User: The target is a nucleotidyltransferase family protein from Entomospira entomophilus, with this sequence: MMMLSAIILAAGESKRFDGNKLLYELDGKPLFSYLLDTIRMIPFDQMIVVSRFDAIKAYSLQHQMVYLHNGYPERGQSYSIHLGVRHADDDHHFMFFTADTPYISRSTIMALIQIAQQAPDAIICPSYQGELYSPTIFSRKFLPELLDIRGDRGGKGIIRRYMDRVILYEVESQKELMDIDYRSHLPTK

The starting minibinder has this sequence: GLTEQQKEITRAVMRELRRMPPGEAQREAIRILEELLDLIDAMDDDDDDDLSEEEKSFRRFVFSLFIRVYAFVQKRFGPALVLRALQEYRRNR

Folding the sequences together gives this model.
Amino acid sequence: MMMLSAIILAAGESKRFDGNKLLYELDGKPLFSYLLDTIRMIPFDQMIVVSRFDAIKAYSLQHQMVYLHNGYPERGQSYSIHLGVRHADDDHHFMFFTADTPYISRSTIMALIQIAQQAPDAIICPSYQGELYSPTIFSRKFLPELLDIRGDRGGKGIIRRYMDRVILYEVESQKELMDIDYRSHLPTK
Amino acid sequence: GLTEQQKEITRAVMRELRRMPPGEAQREAIRILEELLDLIDAMDDDDDDDLSEEEKSFRRFVFSLFIRVYAFVQKRFGPALVLRALQEYRRNR
Repeated sequence: MMMLSAIILAAGESKRFDGNKLLYELDGKPLFSYLLDTIRMIPFDQMIVVSRFDAIKAYSLQHQMVYLHNGYPERGQSYSIHLGVRHADDDHHFMFFTADTPYISRSTIMALIQIAQQAPDAIICPSYQGELYSPTIFSRKFLPELLDIRGDRGGKGIIRRYMDRVILYEVESQKELMDIDYRSHLPTK
Repeated sequence: GLTEQQKEITRAVMRELRRMPPGEAQREAIRILEELLDLIDAMDDDDDDDLSEEEKSFRRFVFSLFIRVYAFVQKRFGPALVLRALQEYRRNR
């Protein structure tokens, strides 16, 4: 059975959003908690949350997730990725989530994991109509490449460079894959 | 580079499709992949330094189309066909 670490990236800046979007309440719940509520229903071998916000730290500790503090959001997403993959247990593959994607379903996550179990040397990436999305699964074989990412870049460059190792999973609903980038994506309180 | 990789993967998928029993869906997929290959060929080999904004936009469109066609083939014919094509591509590198 493949060993899998979930790595939740939740330390980023909200440049196009008044205040930090992850703490904004959507229907009475903080935005970040939608994804984390879904993730804790899945039997990951390790759950690692990378953030800088006290509310996310409190949630993580309450639900037995590893919490890693990233006090340097200006270093970009690559720094959060580095923290997560360096902490993950040896032999673990990586599944990356961003905390601003509240609508991803448990069934889609499980489908991605099932594909990864059948192709343990691959990158598994959801797609919708020609676009690539999170969450993504990286074989541990890509640890050197993940550690080589710099700036505000994520895993997309690796995916494009190693398309011969990528298995796509086309998702039926774009809504599942959408991140929240603008206040207009959220209902008025 | 990335253009050559996309072409070789596309050709490998077409070879796997041609090994399947003939059918309307199989012929349609091959026709779509041939059109994709033509679009990829329209890009310069090395996509580096002096790209205009128009050239960058076209490359993003071609990549998006490549992803869309690839996902379609995986969904219609199963991931095993694509995995075999990718395995063959890797062995020939």

How does it sit?

Reply: Its third and fourth helices lie against target residues Arg160 to Glu172, a stretch running from helix through loop into strand, and against the target loop from Gln129 to Leu132. The binder's N-terminal end also reaches in. All structures and binding effects here are computed, and no binder has been made or tested.

User: The first round changes binder Tyr89, which rests on target Asp164, to Ala. Where does that stand against the starting design?

Reply: Ahead in predicted binding, so Ala89 is kept. It only grazes Asp164, while binder Tyr70 gains a hydrogen bond to the backbone of target Val166. Removing the ring may let the binder settle differently.

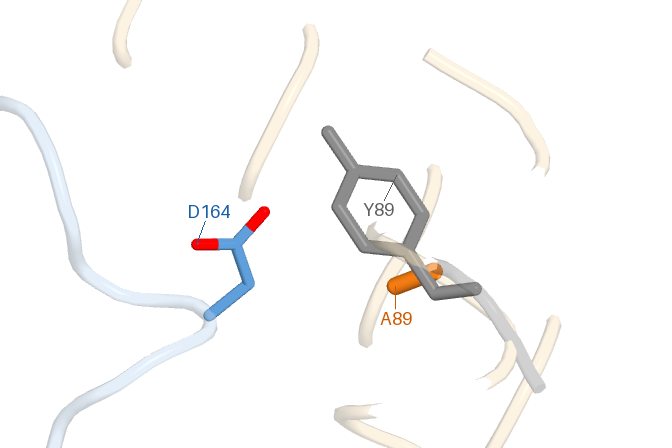
Tyr89 to Ala beside target Asp164, with the old side chain gray, the new one orange and target residues blue. Each close-up shows one of several predicted models, with close polar atoms joined by dashes; the discussion ignores those that don't recur across predictions.

User: Binder Leu81, in the fourth helix, has no lasting target contact. Any binding penalty from Leu81 to Glu?

Reply: None; it is a predicted bonus, and Glu81 joins Ala89. It makes no lasting contact either, but the pose shifts, bringing binder Tyr70 against target Met163 and Val166. The effect appears indirect.

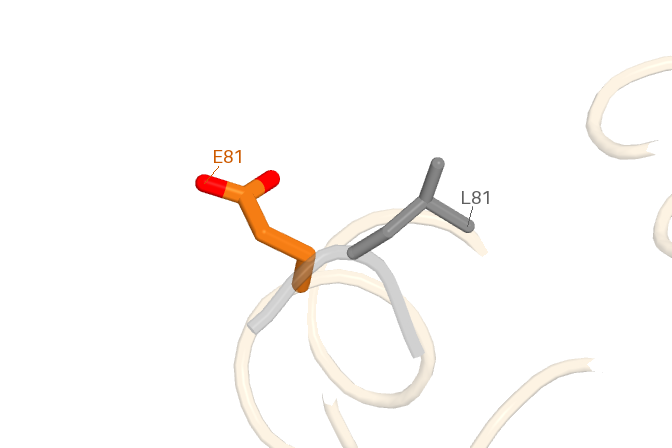
Leu81 to Glu, with no target residue near enough to draw.

User: Binder Leu86 leans on target Asp164. Would Leu86 to Gln be preferred over the best design so far?

Reply: No, the version with Leu is predicted to bind better. Gln hardly reaches Asp164, suggesting that Leu's branched, nonpolar shape fits here better than a flexible amide.

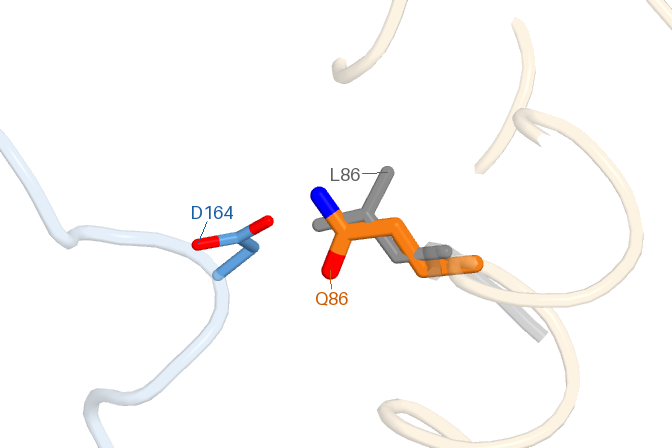
Leu86 to Gln beside target Asp164.

User: Binder Phe63, in the third helix, lies against target Arg160. Where does Phe63 to Ile stand?

Reply: Level with the best design so far in the predictions, so Phe stays. Ile also meets Arg160, so this contact seems not to need a ring.

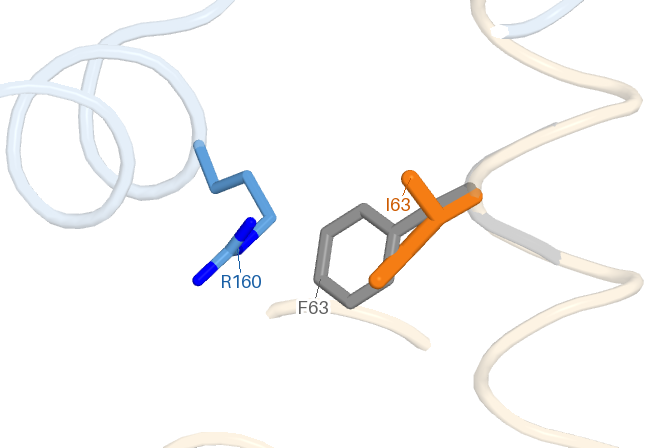
Phe63 to Ile beside target Arg160.

User: Binder Asp46 sits in a loop without steady target contact. Does Asp46 to Gly cost anything?

Reply: No penalty is predicted, and no bonus either, so Asp stays. Gly likewise has no steady contact, which fits a position outside the interface.

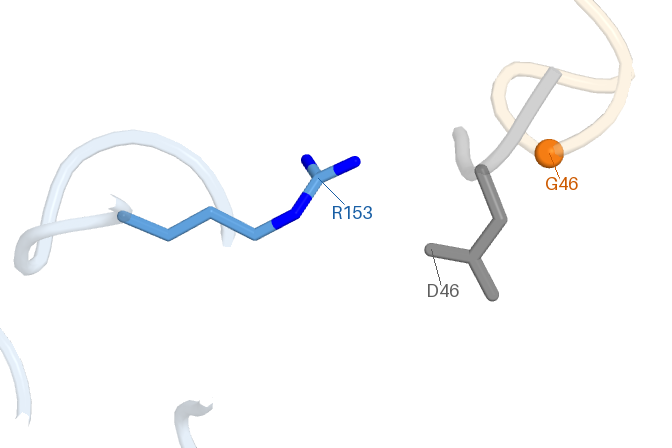
Asp46 to Gly, with target Arg153 drawn.

User: Back at binder Phe63 and its contact with target Arg160, would Phe63 to Tyr be preferred?

Reply: No; neither is predicted to bind better, and Phe remains. Tyr keeps the contact. Phe, Ile and Tyr probably all offer enough nonpolar surface for the arginine's side chain.

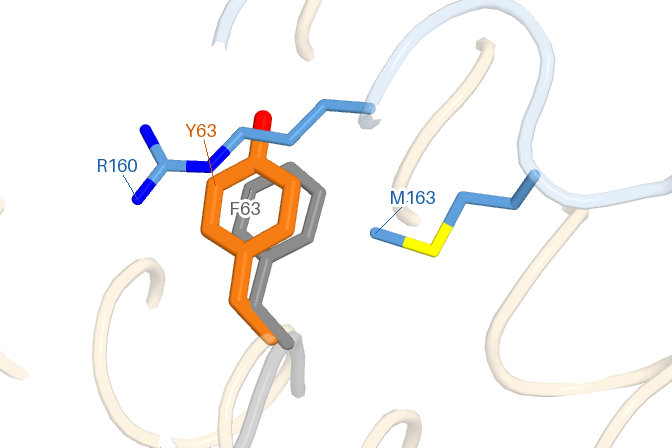
Phe63 to Tyr near target Arg160 and Met163.

User: Binder Phe66 nestles against target Met163. How does Phe66 to His compare with the best design so far?

Reply: It falls behind in predicted binding and is dropped. His still meets Met163, but a polar ring is probably a poorer partner for methionine. The binder also loses Ile67's contact with target Leu168 and Arg90's salt bridge to target Asp164.

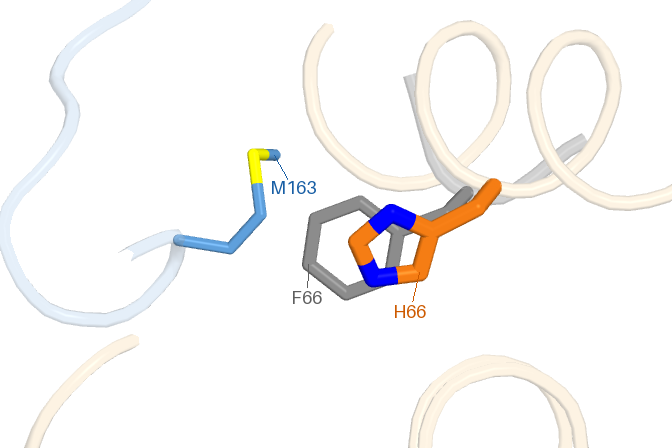
Phe66 to His beside target Met163.

User: Binder Thr3, in the N-terminal loop, has no persistent target contact. Any penalty from Thr3 to Val?

Reply: Neither penalty nor bonus is predicted, so Thr stays. Val has no persistent contact either, and contacts elsewhere rearrange without net benefit.

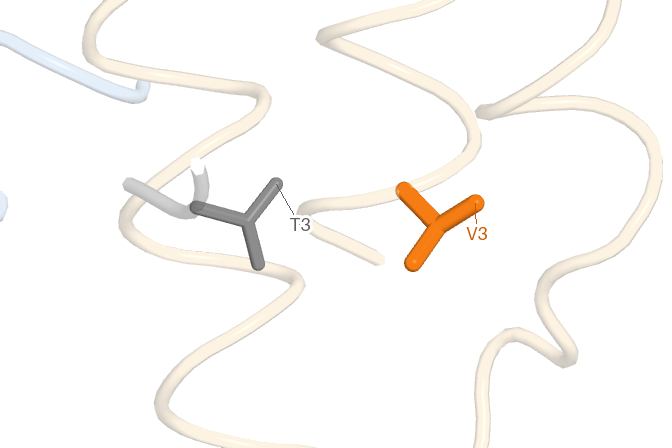
Thr3 to Val, with the old binder laid onto the new pose and no target residue near enough to draw.

User: Returning to binder Phe66 against target Met163, would Phe66 to Met be favored?

Reply: No; the two are predicted to bind about equally, and Phe is retained. Met preserves the contact. Together with the His result, this suggests that nonpolar character matters more here than a ring.

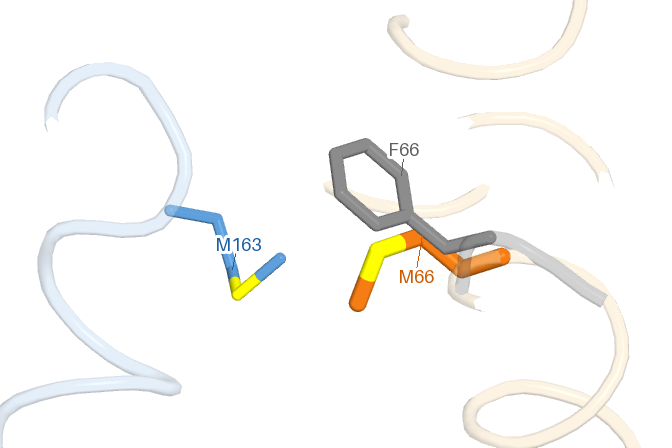
Phe66 to Met beside target Met163.

User: Binder Arg68 lies along target Gln129 and Gly130. Where does Arg68 to Ala stand?

Reply: Behind the best design so far in predicted binding, so Arg stays. Ala loses Gln129 and only brushes Gly130. Arginine's length probably lets it cover this loop.

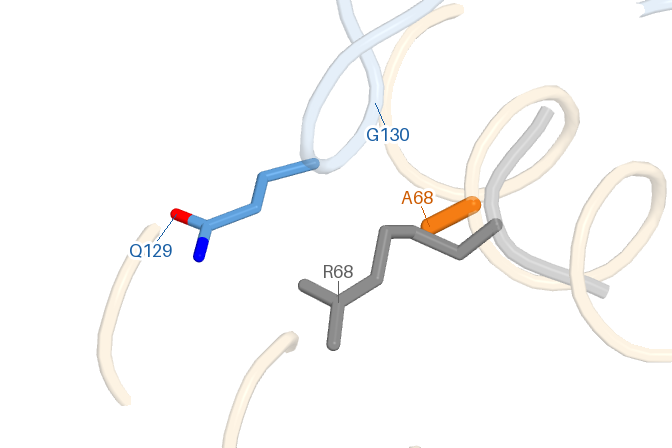
Arg68 to Ala near target Gln129 and Gly130.

User: Binder Leu83 touches target Asp164, Arg165 and Ile167. Is there a penalty for Leu83 to Tyr?

Reply: None is predicted, nor any bonus, so Leu stays. Tyr keeps Arg165 and Ile167, reaches target Ala119, Asp121 and Ala122, and hydrogen-bonds to Asp121. However, it leaves Asp164, and binder Tyr70 loses its hold on target Met163, so gains and losses may cancel.

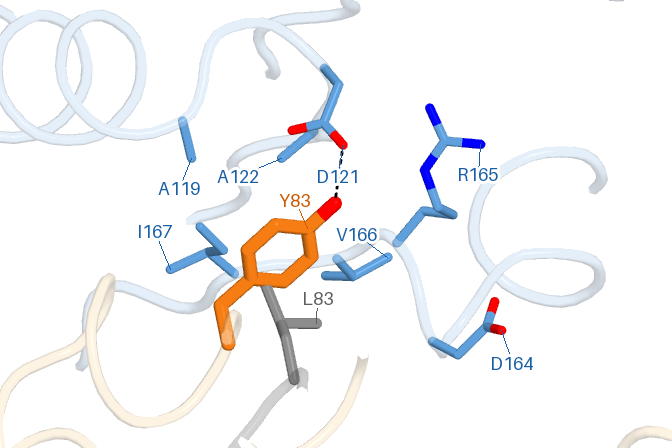
Leu83 to Tyr among target Ala119, Asp121, Ala122 and Asp164 to Ile167.

User: Binder Tyr70, in the third helix, touches target Met163, Val166 and Leu168, and hydrogen-bonds to the backbone of Met163 and Val166. Would Tyr70 to Leu be preferred?

Reply: Yes, it is predicted to bind better, and Leu70 is carried forward. It keeps only the Leu168 contact, while binder Arg90 gains a hydrogen bond to the backbone of target Arg161 and settles against Asp164. A smaller nonpolar side chain may seat the helices better, though the contacts do not fully explain the gain.

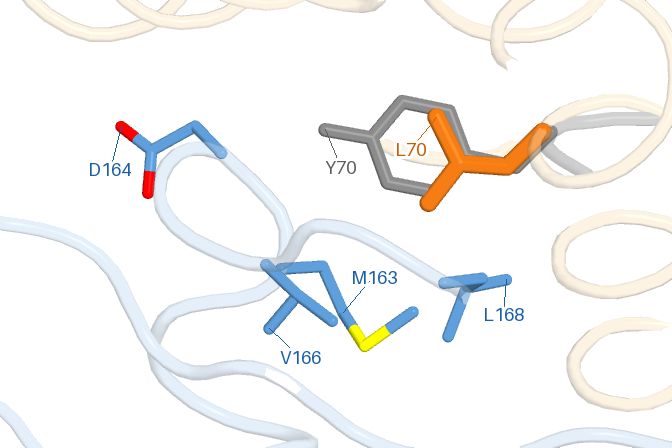
Tyr70 to Leu near target Met163, Asp164, Val166 and Leu168.

User: Binder Gln87, in the fourth helix, rests on target Asp164 and hydrogen-bonds to its backbone. Where does Gln87 to Met stand?

Reply: Behind in the predictions, so Gln stays. Met loses the hydrogen bond and scarcely touches Asp164, and binder Arg90 loses its bond to target Arg161. A nonpolar side chain seems poorly suited to this polar spot.

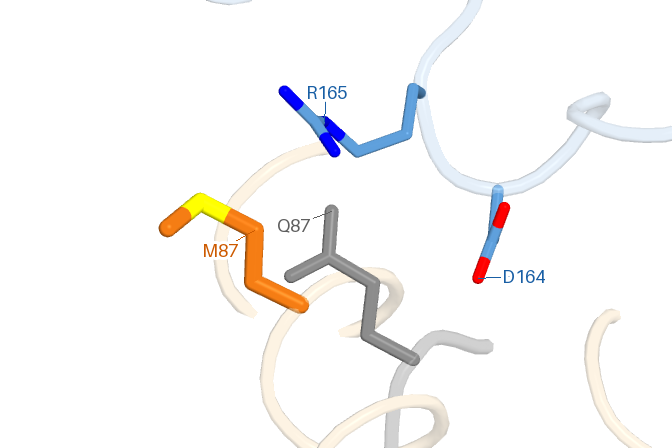
Gln87 to Met near target Asp164 and Arg165.

User: With that same Gln87 bonded to target Asp164, is there any penalty from Gln87 to Lys?

Reply: None in the predictions, and no bonus, so Gln remains. Lys lacks the backbone hydrogen bond but lies against Asp164 and Arg165. Its positive charge may suit the aspartate while being repelled by the arginine.

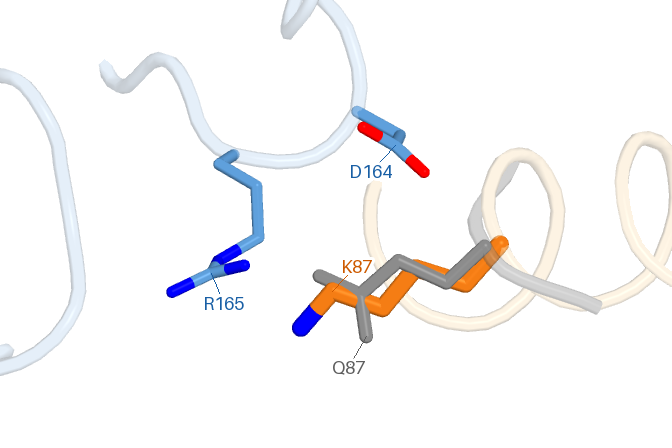
Gln87 to Lys near target Asp164 and Arg165.

User: Binder Gln74, in the third helix, hydrogen-bonds to the backbone of target Val166 and Leu168 and touches Ile167. Would Gln74 to Tyr be preferred?

Reply: No, it is predicted to bind far worse, and Gln stays. Tyr touches Val166, Ile167 and Leu168 and still bonds to Val166, but the bond to Leu168 is gone. Glutamine's amide can donate and accept hydrogen bonds along a strand edge, a geometry the bulky ring probably cannot match.

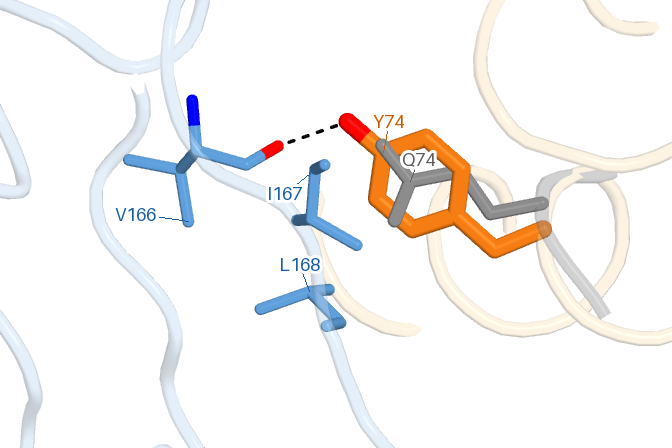
Gln74 to Tyr beside target Val166, Ile167 and Leu168.

User: Which design comes out best overall?

Reply: The one combining Tyr89 to Ala, Leu81 to Glu and Tyr70 to Leu. Its interface is confidently modelled, and it is predicted to bind far better than the start. Its sequence is: GLTEQQKEITRAVMRELRRMPPGEAQREAIRILEELLDLIDAMDDDDDDDLSEEEKSFRRFVFSLFIRVLAFVQKRFGPAEVLRALQEARRNR

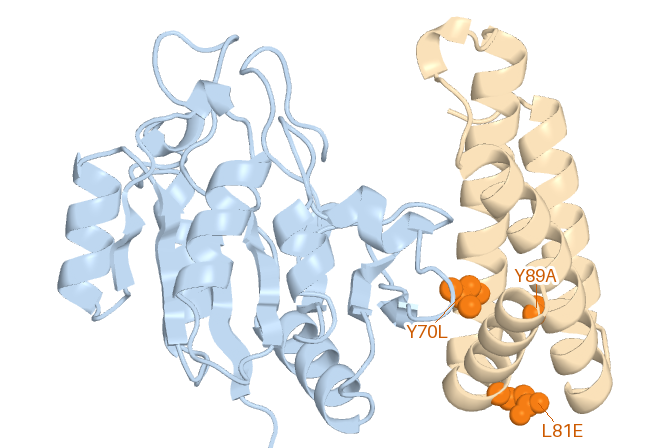
The final complex, with the target pale blue, the binder pale orange and side chains that differ from the start as orange spheres.

User: What does this target want from a binder?

Reply: On the binder's third helix, the predictions favor Gln74 bonding to the target strand's backbone, a nonpolar Phe or Met at 66 against target Met163, and the long Arg68 along target Gln129 and Gly130. Leu is favored over Tyr at 70, where it joins binder Ile67 and Ala71 around target Leu168. Position 63 accepts Phe, Ile or Tyr against target Arg160.

On the fourth helix, they favor surrounding target Asp164 with Leu83, Leu86, a polar Gln or Lys at 87, and the salt bridge from Arg90, though Arg90 itself is never varied and Tyr also serves at 83. Small Ala89 and, apparently indirectly, Glu81 help too.

Above all, they favor avoiding Tyr at 74, and also His at 66, Ala at 68, Gln at 86 and Met at 87. Extra bulk and extra contacts do not by themselves improve predicted binding.